Target, a thioesterase domain-containing protein from Corynebacterium: MGKKGKLDALLEASVENGFDSSLNLNYVSVEQDEVRAAITIDSSLWQPAGIVHGGVFCSIVESVASAGATAWVLENSTERAFVGIANTTDFFRSVRDGGLTAIGRPLHQGRRTQVWSVEVFARDILVARGTLRGQNIRRG

Starting binder, a nanobody numbered sequentially along its chain: EVQLVESGGGQVETGGSLRLSCQASGSTSGLYVMAWFRQRPGKEREFVATIFIKGNVTTYGSSVKGRFTISRDNAKSTVYLQMNSLKPEDTAVYYCYAQNNIYISWGQGTQVTVSS

Predicted starting complex, target first:
């Protein structure tokens, strides 16, 4: 088995077991100053009591904020990439099923630091929100 | 790590079209963004286009918007840049970029030359 065959096997294993593959999030729009995403809830996102695991909301905040921050960095700094440092997420309501909408907006976009706020809605009701602070580090 | 291989560069006349390809291999789990950058002669590397994998959401640099289209073939782990209405100012080395939560990767680049 050559390098190609081993690499293909590693790729397949990563896709099957990765946390990101289990998060049912799709971006609707990604701009430097606003990100919108849709999440479809199924039982893979539940905690044992049959409601969405709190960690799912943390992951939505992370993903949505990171996408907007990355969009800004790609357009404003060719030598940097965004890395999240701190994620603080508040949970307001439990959710079982249906869809979620996440909206991210920047609070600060600097050369070295970005801070984003992300709100998560179920049928237009705010169910969680968070702040992601991160750094624009040099690429490579 | 992810390895990126660009292809499709070459010489074309003003007004012509080219399609660049970037094939990703290796640890592509969690790739969430792929992009194209270019470096024009005597200039710093600049942003051209981005595609966010979940949802296939795209963004473009102002100088190429409306003329270039980024797209992907998920089955082949390949991202494309369709370049239409090419101008001499588009002459550059074009670089593929990919990022997941852990790694960022650059390709080696492919030359595009637009003649008058």
């Amino acid at each position: 088995m050559g390098k190609k065959g081993k690499l293909d096997a590693l790729l397949e294993a990563s896709v099957e077991n990765g946390f990101d593959s289990s998060l049912n999030l799709n971006y609707v729009s990604v701009e430097q100053d606003e990100v919108r995403a849709a999440i479809t809830i199924d039982s893979s996102l539940w905690q044992p009591a049959g409601i969405v695991h709190g960690g799912v909301f943390c992951s939505i905040v992370e993903s949505v904020a990171s996408a907007g921050a990355t969009a800004w960095v790609l357009e404003n700094s060719t030598e940097r990439a965004f890395v999240g440092i701190a994620n603080t997420t508040d949970f307001f309501r439990s959710v079982r099923d249906g869809g979620l909408t996440a909206i991210g907006r920047p609070l600060h976009q600097g050369r070295r630091t970005q801070v984003w706020s992300v709100e998560v809605f179920a049928r237009d009701i705010l169910v969680a929100r968070g702040t992601l602070r991160g750094q624009n580090i040099r690429r490579g | 790590e992810v390895q990126l291989v660009e292809s499709g560069g070459g010489q074309v006349e003003t007004g012509g079209s080219l399609r660049l390809s970037c094939q990703a291999s290796g640890s592509t789990s969690g790739l969430y963004v792929m992009a194209w950058f270019r470096q024009r002669p005597g200039k710093e590397r600049e942003f051209v286009a981005t595609i966010f994998i979940k949802g296939n959401v795209t963004t473009y640099g102002s100088s190429v918007k409306g003329r270039f289209t980024i797209s992907r073939d998920n089955a082949k782990s390949t991202v494309y840049l369709q370049m239409n209405s090419l101008k001499p100012e588009d002459t550059a080395v074009y670089y593929c970029y990919a990022q997941n939560n852990i790694y960022i990767s650059w390709g080696q680049g492919t030359q595009v030359t637009v003649s008058s």

All structures and binding effects here were predicted by a model, and experiments might show something different.

## Step 1: T50L

When T50L was put into the binder, predicted affinity for the target held about steady. This CDR2 threonine had rested against L74 on a target helix, and leucine reached toward A71 instead. The pose shifted: binder T59 gained a hydrogen bond to target E31 and binder W106 met T78, while binder F52 left A71 and binder K54 let go of Y27. The gains and losses may have cancelled, and the starting design remained the template.

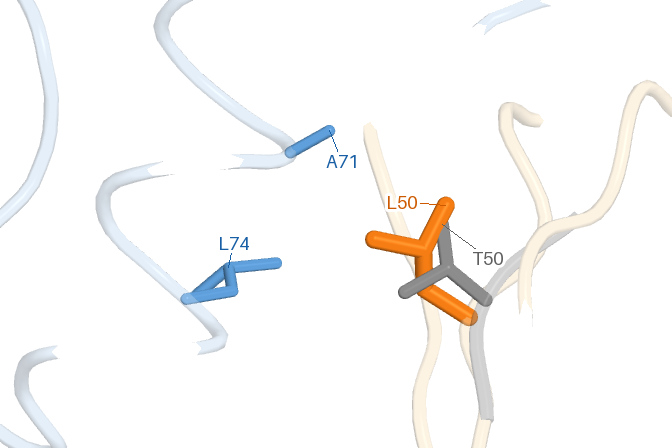
T50L beside target A71 and L74, with the old side chain gray, the new one orange and target residues blue. In every panel, a dashed line is a polar contact in that particular model; the text follows the consensus of the predictions, so the two can differ.

## Step 2: F52H

Once F52H was introduced, the nanobody became a far weaker binder in the prediction. The phenylalanine, in CDR2, had lain across a largely nonpolar patch formed by target V30, A67, T70 and A71. Histidine is smaller and more polar, and probably suited that surface poorly, although the variant could not be placed reliably enough to read its contacts. The swap was dropped.

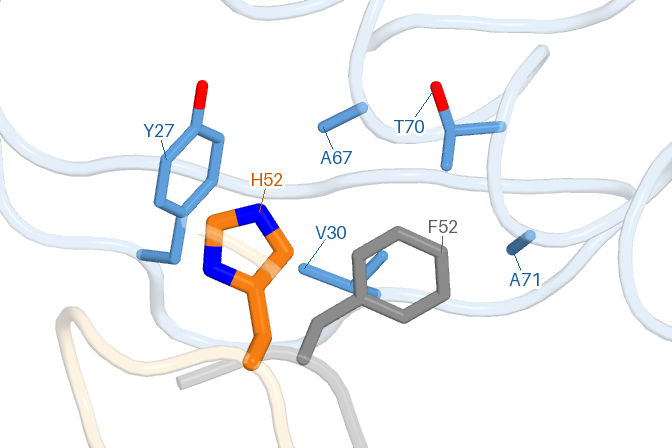
F52H with target Y27, V30, A67, T70 and A71.

## Step 3: T28S+T50V

The T28S+T50V variant was predicted to bind more strongly and became the template. Binder position 28, in CDR1, made no lasting contact before or after. At position 50, valine kept the contact with target L74. It has nearly the shape of threonine, with a methyl replacing the hydroxyl, so it plausibly made a better neighbor for a leucine.

The pose shifted with the same gains and losses elsewhere as in step 1, so those alone did not explain the improvement. Neither swap was tested separately, which left the credit shared.

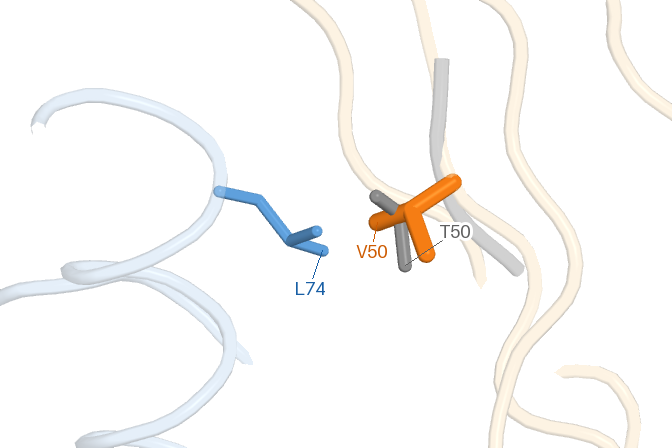
T50V next to target L74.

## Step 4: Y97I

Y97I, when placed in the template, shifted predicted binding unfavorably and was not kept. This CDR3 tyrosine had leaned on target L74, whereas isoleucine only grazed R139. Binder W106 lost target T78, and binder T59 traded its hydrogen bond to E31 for one to the V30 backbone. New contacts with target A67 and Y27 apparently could not make up for a side chain that no longer reached L74.

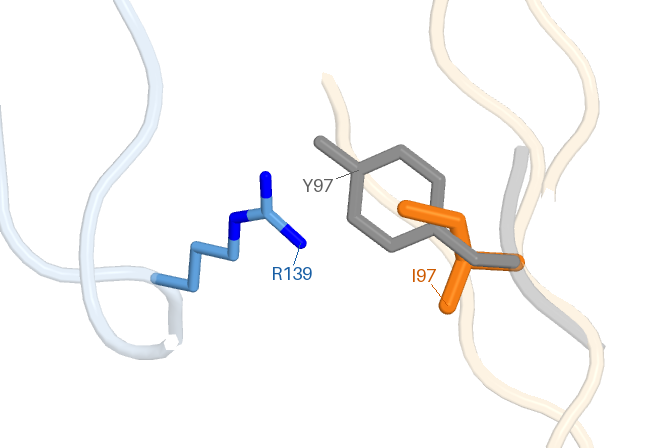
Y97I near target R139, with the old binder laid onto the new pose.

## Step 5: Q99R

For Q99R, the predicted verdict on binding was strongly unfavorable. The CDR3 glutamine had only brushed target T70 and A81, yet with arginine there the model found no dependable binding arrangement. A residue that makes little contact can still have little room to grow, and a longer, charged side chain may have been hard to accommodate. The template kept Q99.

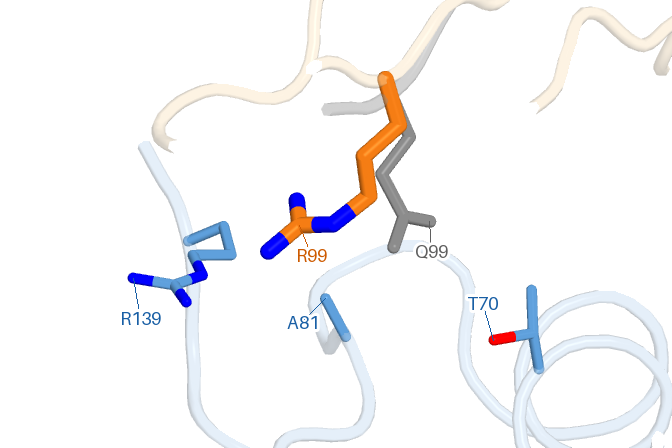
Q99R laid onto the earlier design's pose, with target T70, A81 and R139.

## Step 6: V33Y+N101F

When V33Y+N101F went into the binder, predicted affinity fell, and the pair was set aside. In CDR1, V33 had scarcely reached target T70, while tyrosine pressed against it and hydrogen-bonded to R139. Position 101 in CDR3 had no stable contact as either residue. The pose moved, however, and binder Y32, Y97 and W106 lost their packing against target T70, L74 and T78, respectively. The new interactions may have come at the expense of better ones, though neither swap could be blamed alone.

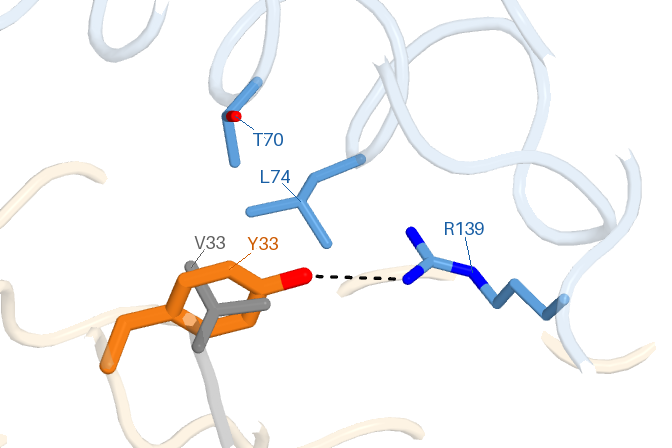
V33Y with target T70, L74 and R139.

## Step 7: V50M+K54Y

With V50M+K54Y introduced into CDR2, the design became a weaker binder in the model. Methionine retained target L74 and added A71. K54 had touched target D20 and L25 and hydrogen-bonded to the L25 backbone, whereas tyrosine lay against V15 and D20. Elsewhere, binder K65 formed a salt bridge with E31 and binder I104 met E79, but binder Y32 lost its hold on A67 and T70. The lost backbone hydrogen bonds may have outweighed the additions. Neither swap was carried forward.

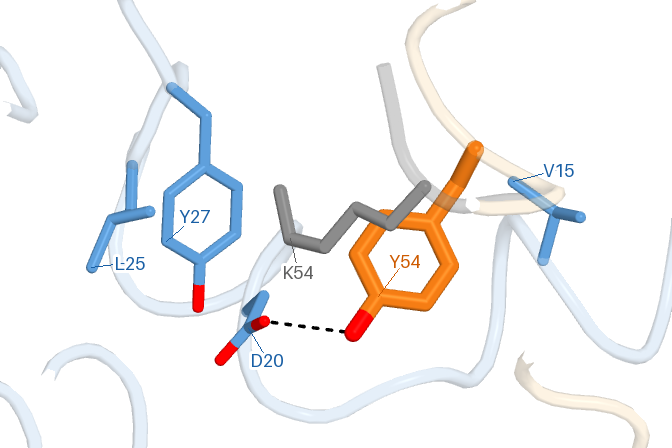
K54Y among target V15, D20, L25 and Y27.

## Step 8: T59Y

The T59Y variant was expected to bind more strongly and took over as the template. This CDR2 threonine had offered only a hydrogen bond to target E31. Tyrosine spread across E31, Q32, A71 and E75 and hydrogen-bonded to E75. Its ring can cover the carbon portions of polar side chains while its hydroxyl engages a carboxylate, a combination that likely suited this mixed surface. Binder R45 also reached target T78, while binder K54 lost its bond to the L25 backbone.

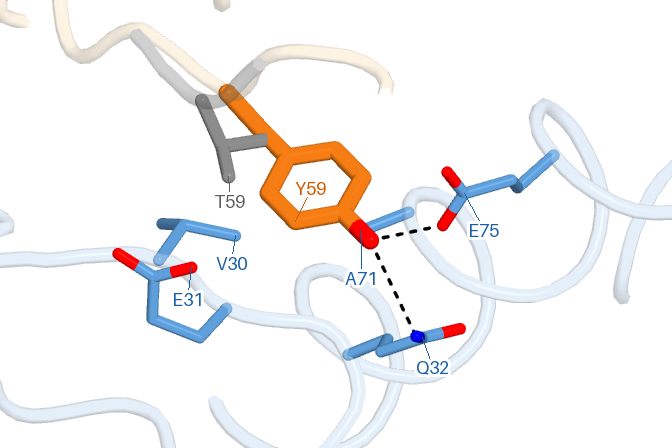
T59Y with target V30, E31, Q32, A71 and E75.

## Step 9: F52Y+Y59W

Placed in the template, F52Y+Y59W shifted modelled binding sharply for the worse and was discarded. Binder Y52 kept target V30 and A67, gave up T70, and hydrogen-bonded to the backbone of A67 and A71. Binder W59 covered the same residues as tyrosine, plus V30, but lacked the hydrogen bond to E75. Losing that bond could have been costly, as could burying a hydroxyl in the nonpolar patch. The paired swaps did not separate these explanations.

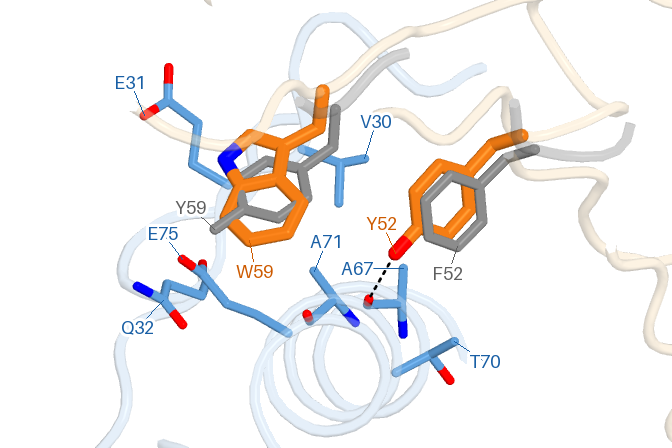
F52Y+Y59W with target V30, E31, Q32, A67, T70, A71 and E75.

## Step 10: L31F

The computed verdict on L31F was unfavorable for binding, so leucine stayed. Neither side chain at this CDR1 position made a persistent contact with the target, and no contacts changed elsewhere. An effect on the loop's own shape was possible, but the contacts did not explain the result.

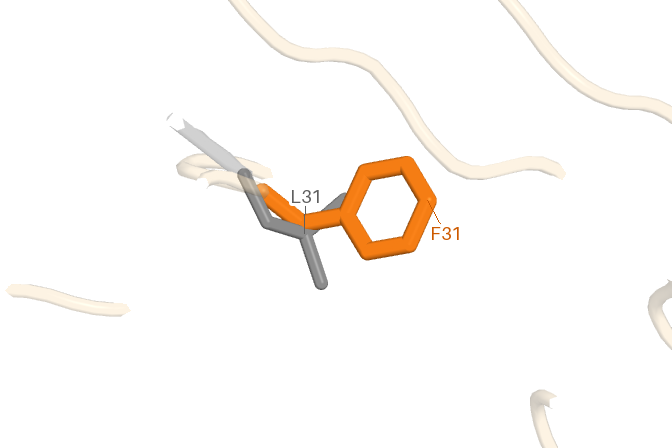
L31F with the old binder laid onto the new pose and no target residue close enough to draw.

## Step 11: Y97F

When Y97F was put into the binder, predicted affinity dropped. Phenylalanine still sat against target L74, but the pose shifted and binder W106 came away from T78, as it had with Y97I. Since only a hydroxyl had been removed, an aromatic ring alone seemed insufficient. The hydroxyl may have helped position this part of the binder, although it had no identified hydrogen bond to the target. The template retained Y97.

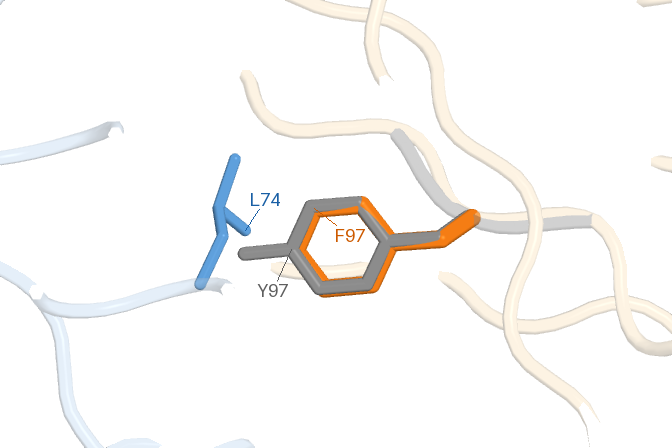
Y97F beside target L74, with the old binder laid onto the new pose.

## Step 12: Y97I+Q99H

Once Y97I+Q99H was introduced into CDR3, the nanobody became a much weaker predicted binder, and both swaps were dropped. Isoleucine only skimmed target L74, while histidine kept a faint contact with A81 but not T70. In the shifted pose, binder K54 made a backbone hydrogen bond with target Y27 and binder V57 touched V28, but W106 again lost T78. That loss accompanied every replacement of Y97, suggesting that the tyrosine supported this side of the interface. The contribution of Q99H was not isolated.

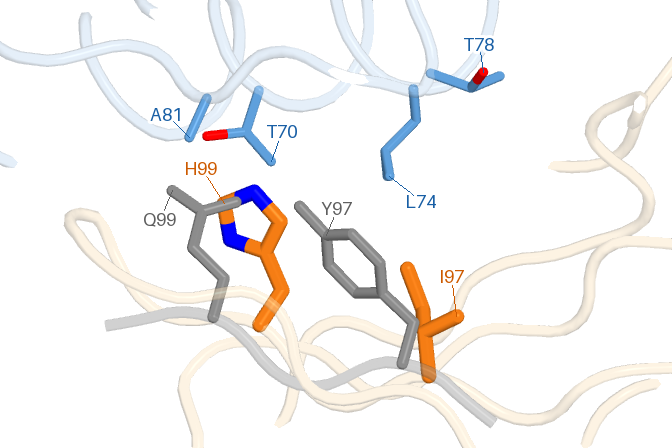
Y97I+Q99H with target T70, L74, T78 and A81.

## Step 13: Y32H

The Y32H variant was predicted to bind less strongly and was not kept. The CDR1 tyrosine had rested on target T70 and hydrogen-bonded to the backbone of A67. Histidine maintained neither interaction. Although it too is aromatic and can form hydrogen bonds, it was probably too short to span the distance to the helix.

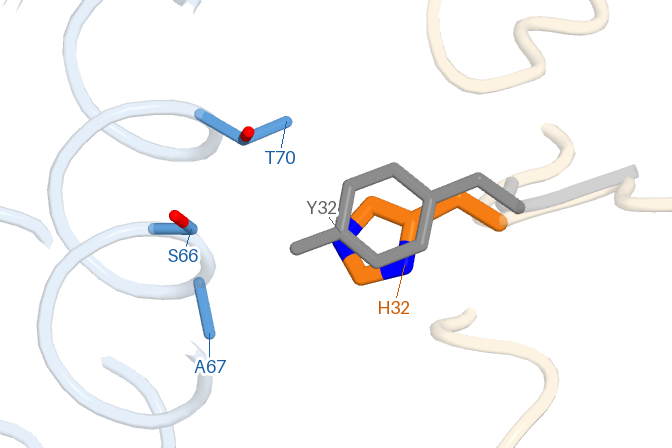
Y32H with target S66, A67 and T70.

## Step 14: F52L

F52L, when placed in the template, moved predicted binding in an unfavorable direction. Leucine held on to target A67 and T70 but missed V30. As the pose shifted, binder Y59, K65 and Q99 gained contacts with target V30, E31 and A81, respectively, while binder Y32 lost A67 and T70 and binder R45 lost T78. Together with F52H, this suggested that the patch favored a side chain that was both broad and nonpolar. Phenylalanine stayed.

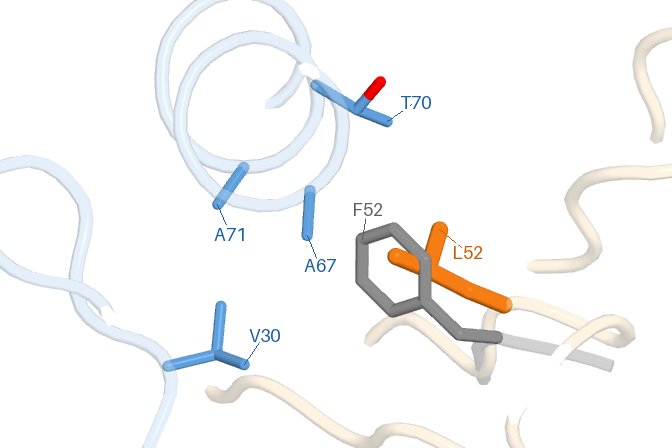
F52L with target V30, A67, T70 and A71.

## Step 15: Y32G

For Y32G, the modelled binding verdict was unfavorable, and the template was unchanged. Removing the side chain erased both the hydrogen bond to the target A67 backbone and the contact with T70. Binder F52 picked up A71, apparently too little to compensate. As with histidine, the likely problem was the loss of tyrosine's reach.

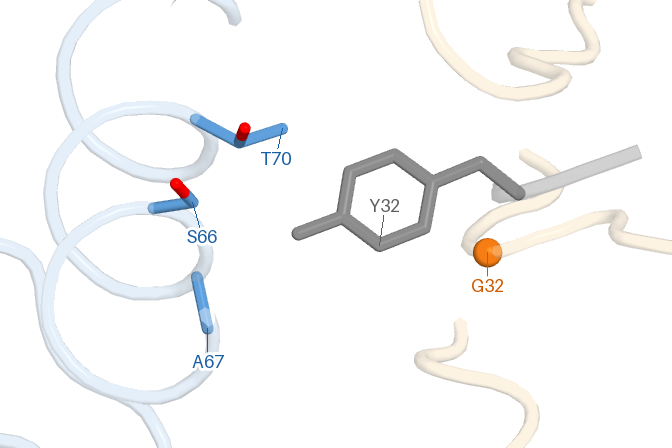
Y32G with target S66, A67 and T70.

## Step 16: G55L

When G55L went into the binder, predicted affinity rose, and the variant became the template. This CDR2 glycine had made no sustained contact, whereas leucine settled against Y27 on a target strand. Covering an aromatic side chain with a hydrophobic one was a plausible source of the gain. The pose also shifted, giving binder K65 a salt bridge with target E31 and bringing binder Q99 against A81, so some of the benefit may have been indirect.

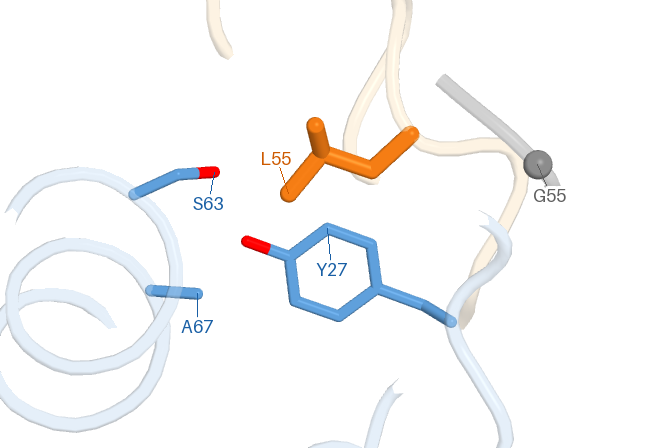
G55L with target Y27, S63 and A67.

## Step 17: Y32W+Y59G

With Y32W+Y59G introduced, the design became a far weaker binder by prediction and was set aside. Tryptophan hydrogen-bonded to target T70, in place of tyrosine's packing there and its bond to the A67 backbone. Glycine at binder position 59 gave up E31, Q32, A71 and E75 entirely, and binder V57 lost target S29. Stripping away Y59 probably contributed, given step 8, but other replacements of Y32 had also done harm on their own.

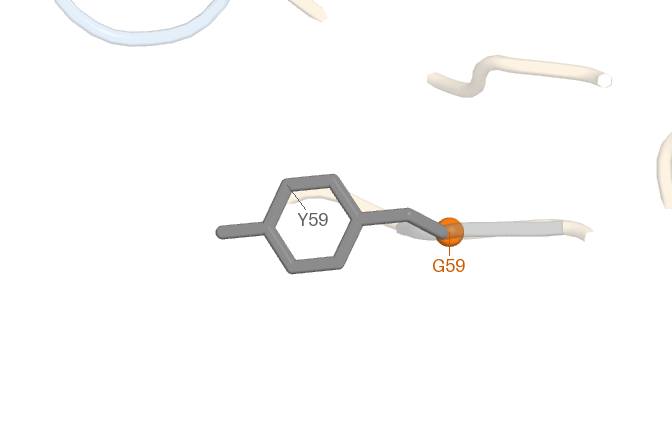
Y59G with the old binder laid onto the new pose and no target residue near enough to draw.

## What the target favored

The best design was the template from step 16, carrying T28S+T50V+G55L+T59Y. It was predicted to bind far better than the starting nanobody, and its interface was modelled with confidence.

Final sequence: EVQLVESGGGQVETGGSLRLSCQASGSSSGLYVMAWFRQRPGKEREFVAVIFIKLNVTYYGSSVKGRFTISRDNAKSTVYLQMNSLKPEDTAVYYCYAQNNIYISWGQGTQVTVSS

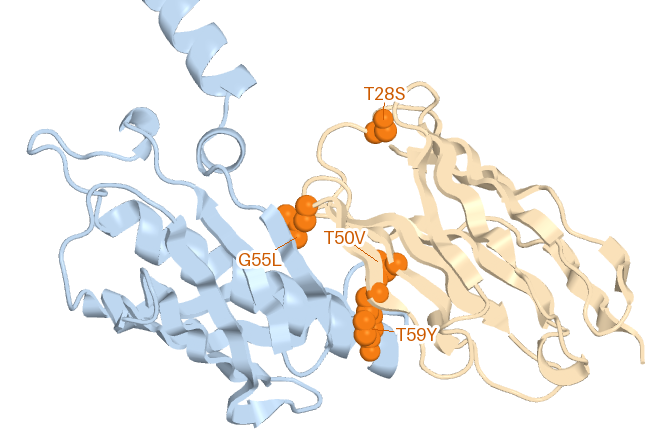
The whole final complex, with the target pale blue, the binder pale orange and side chains that differ from the start as orange spheres.

The predictions favored a binder that covered the target helix from A67 to E75 with aromatic and nonpolar side chains. Target L74 was surrounded by binder V50, Y97 and the framework residues F37 and F47. Compact valine served well at position 50, and position 97 did best with tyrosine, hydroxyl included. Further along the helix, binder position 52 favored phenylalanine over V30, A67 and T70, and position 32 favored a tyrosine able to reach the A67 backbone.

Around that core, the predictions rewarded extending small binder residues onto matching surfaces: tyrosine at 59 to cover E31 and Q32 and bond with E75, and leucine at 55 to join V57 against target Y27. Binder K65 paired with target E31, W106 touched T78, and Q99, N101 and I104 in CDR3 engaged the region around E79, A81 and R139, though the value of these contacts was not tested individually.

The predictions argued against shrinking the aromatics at binder positions 32, 52 and 97, making 52 more polar, or placing arginine at 99 or phenylalanine at 31. Replacing Y59 also fared badly, although only in paired swaps. Extra bulk or a new hydrogen bond was no guarantee of improvement, and additions were favored where they preserved the existing hold on the helix.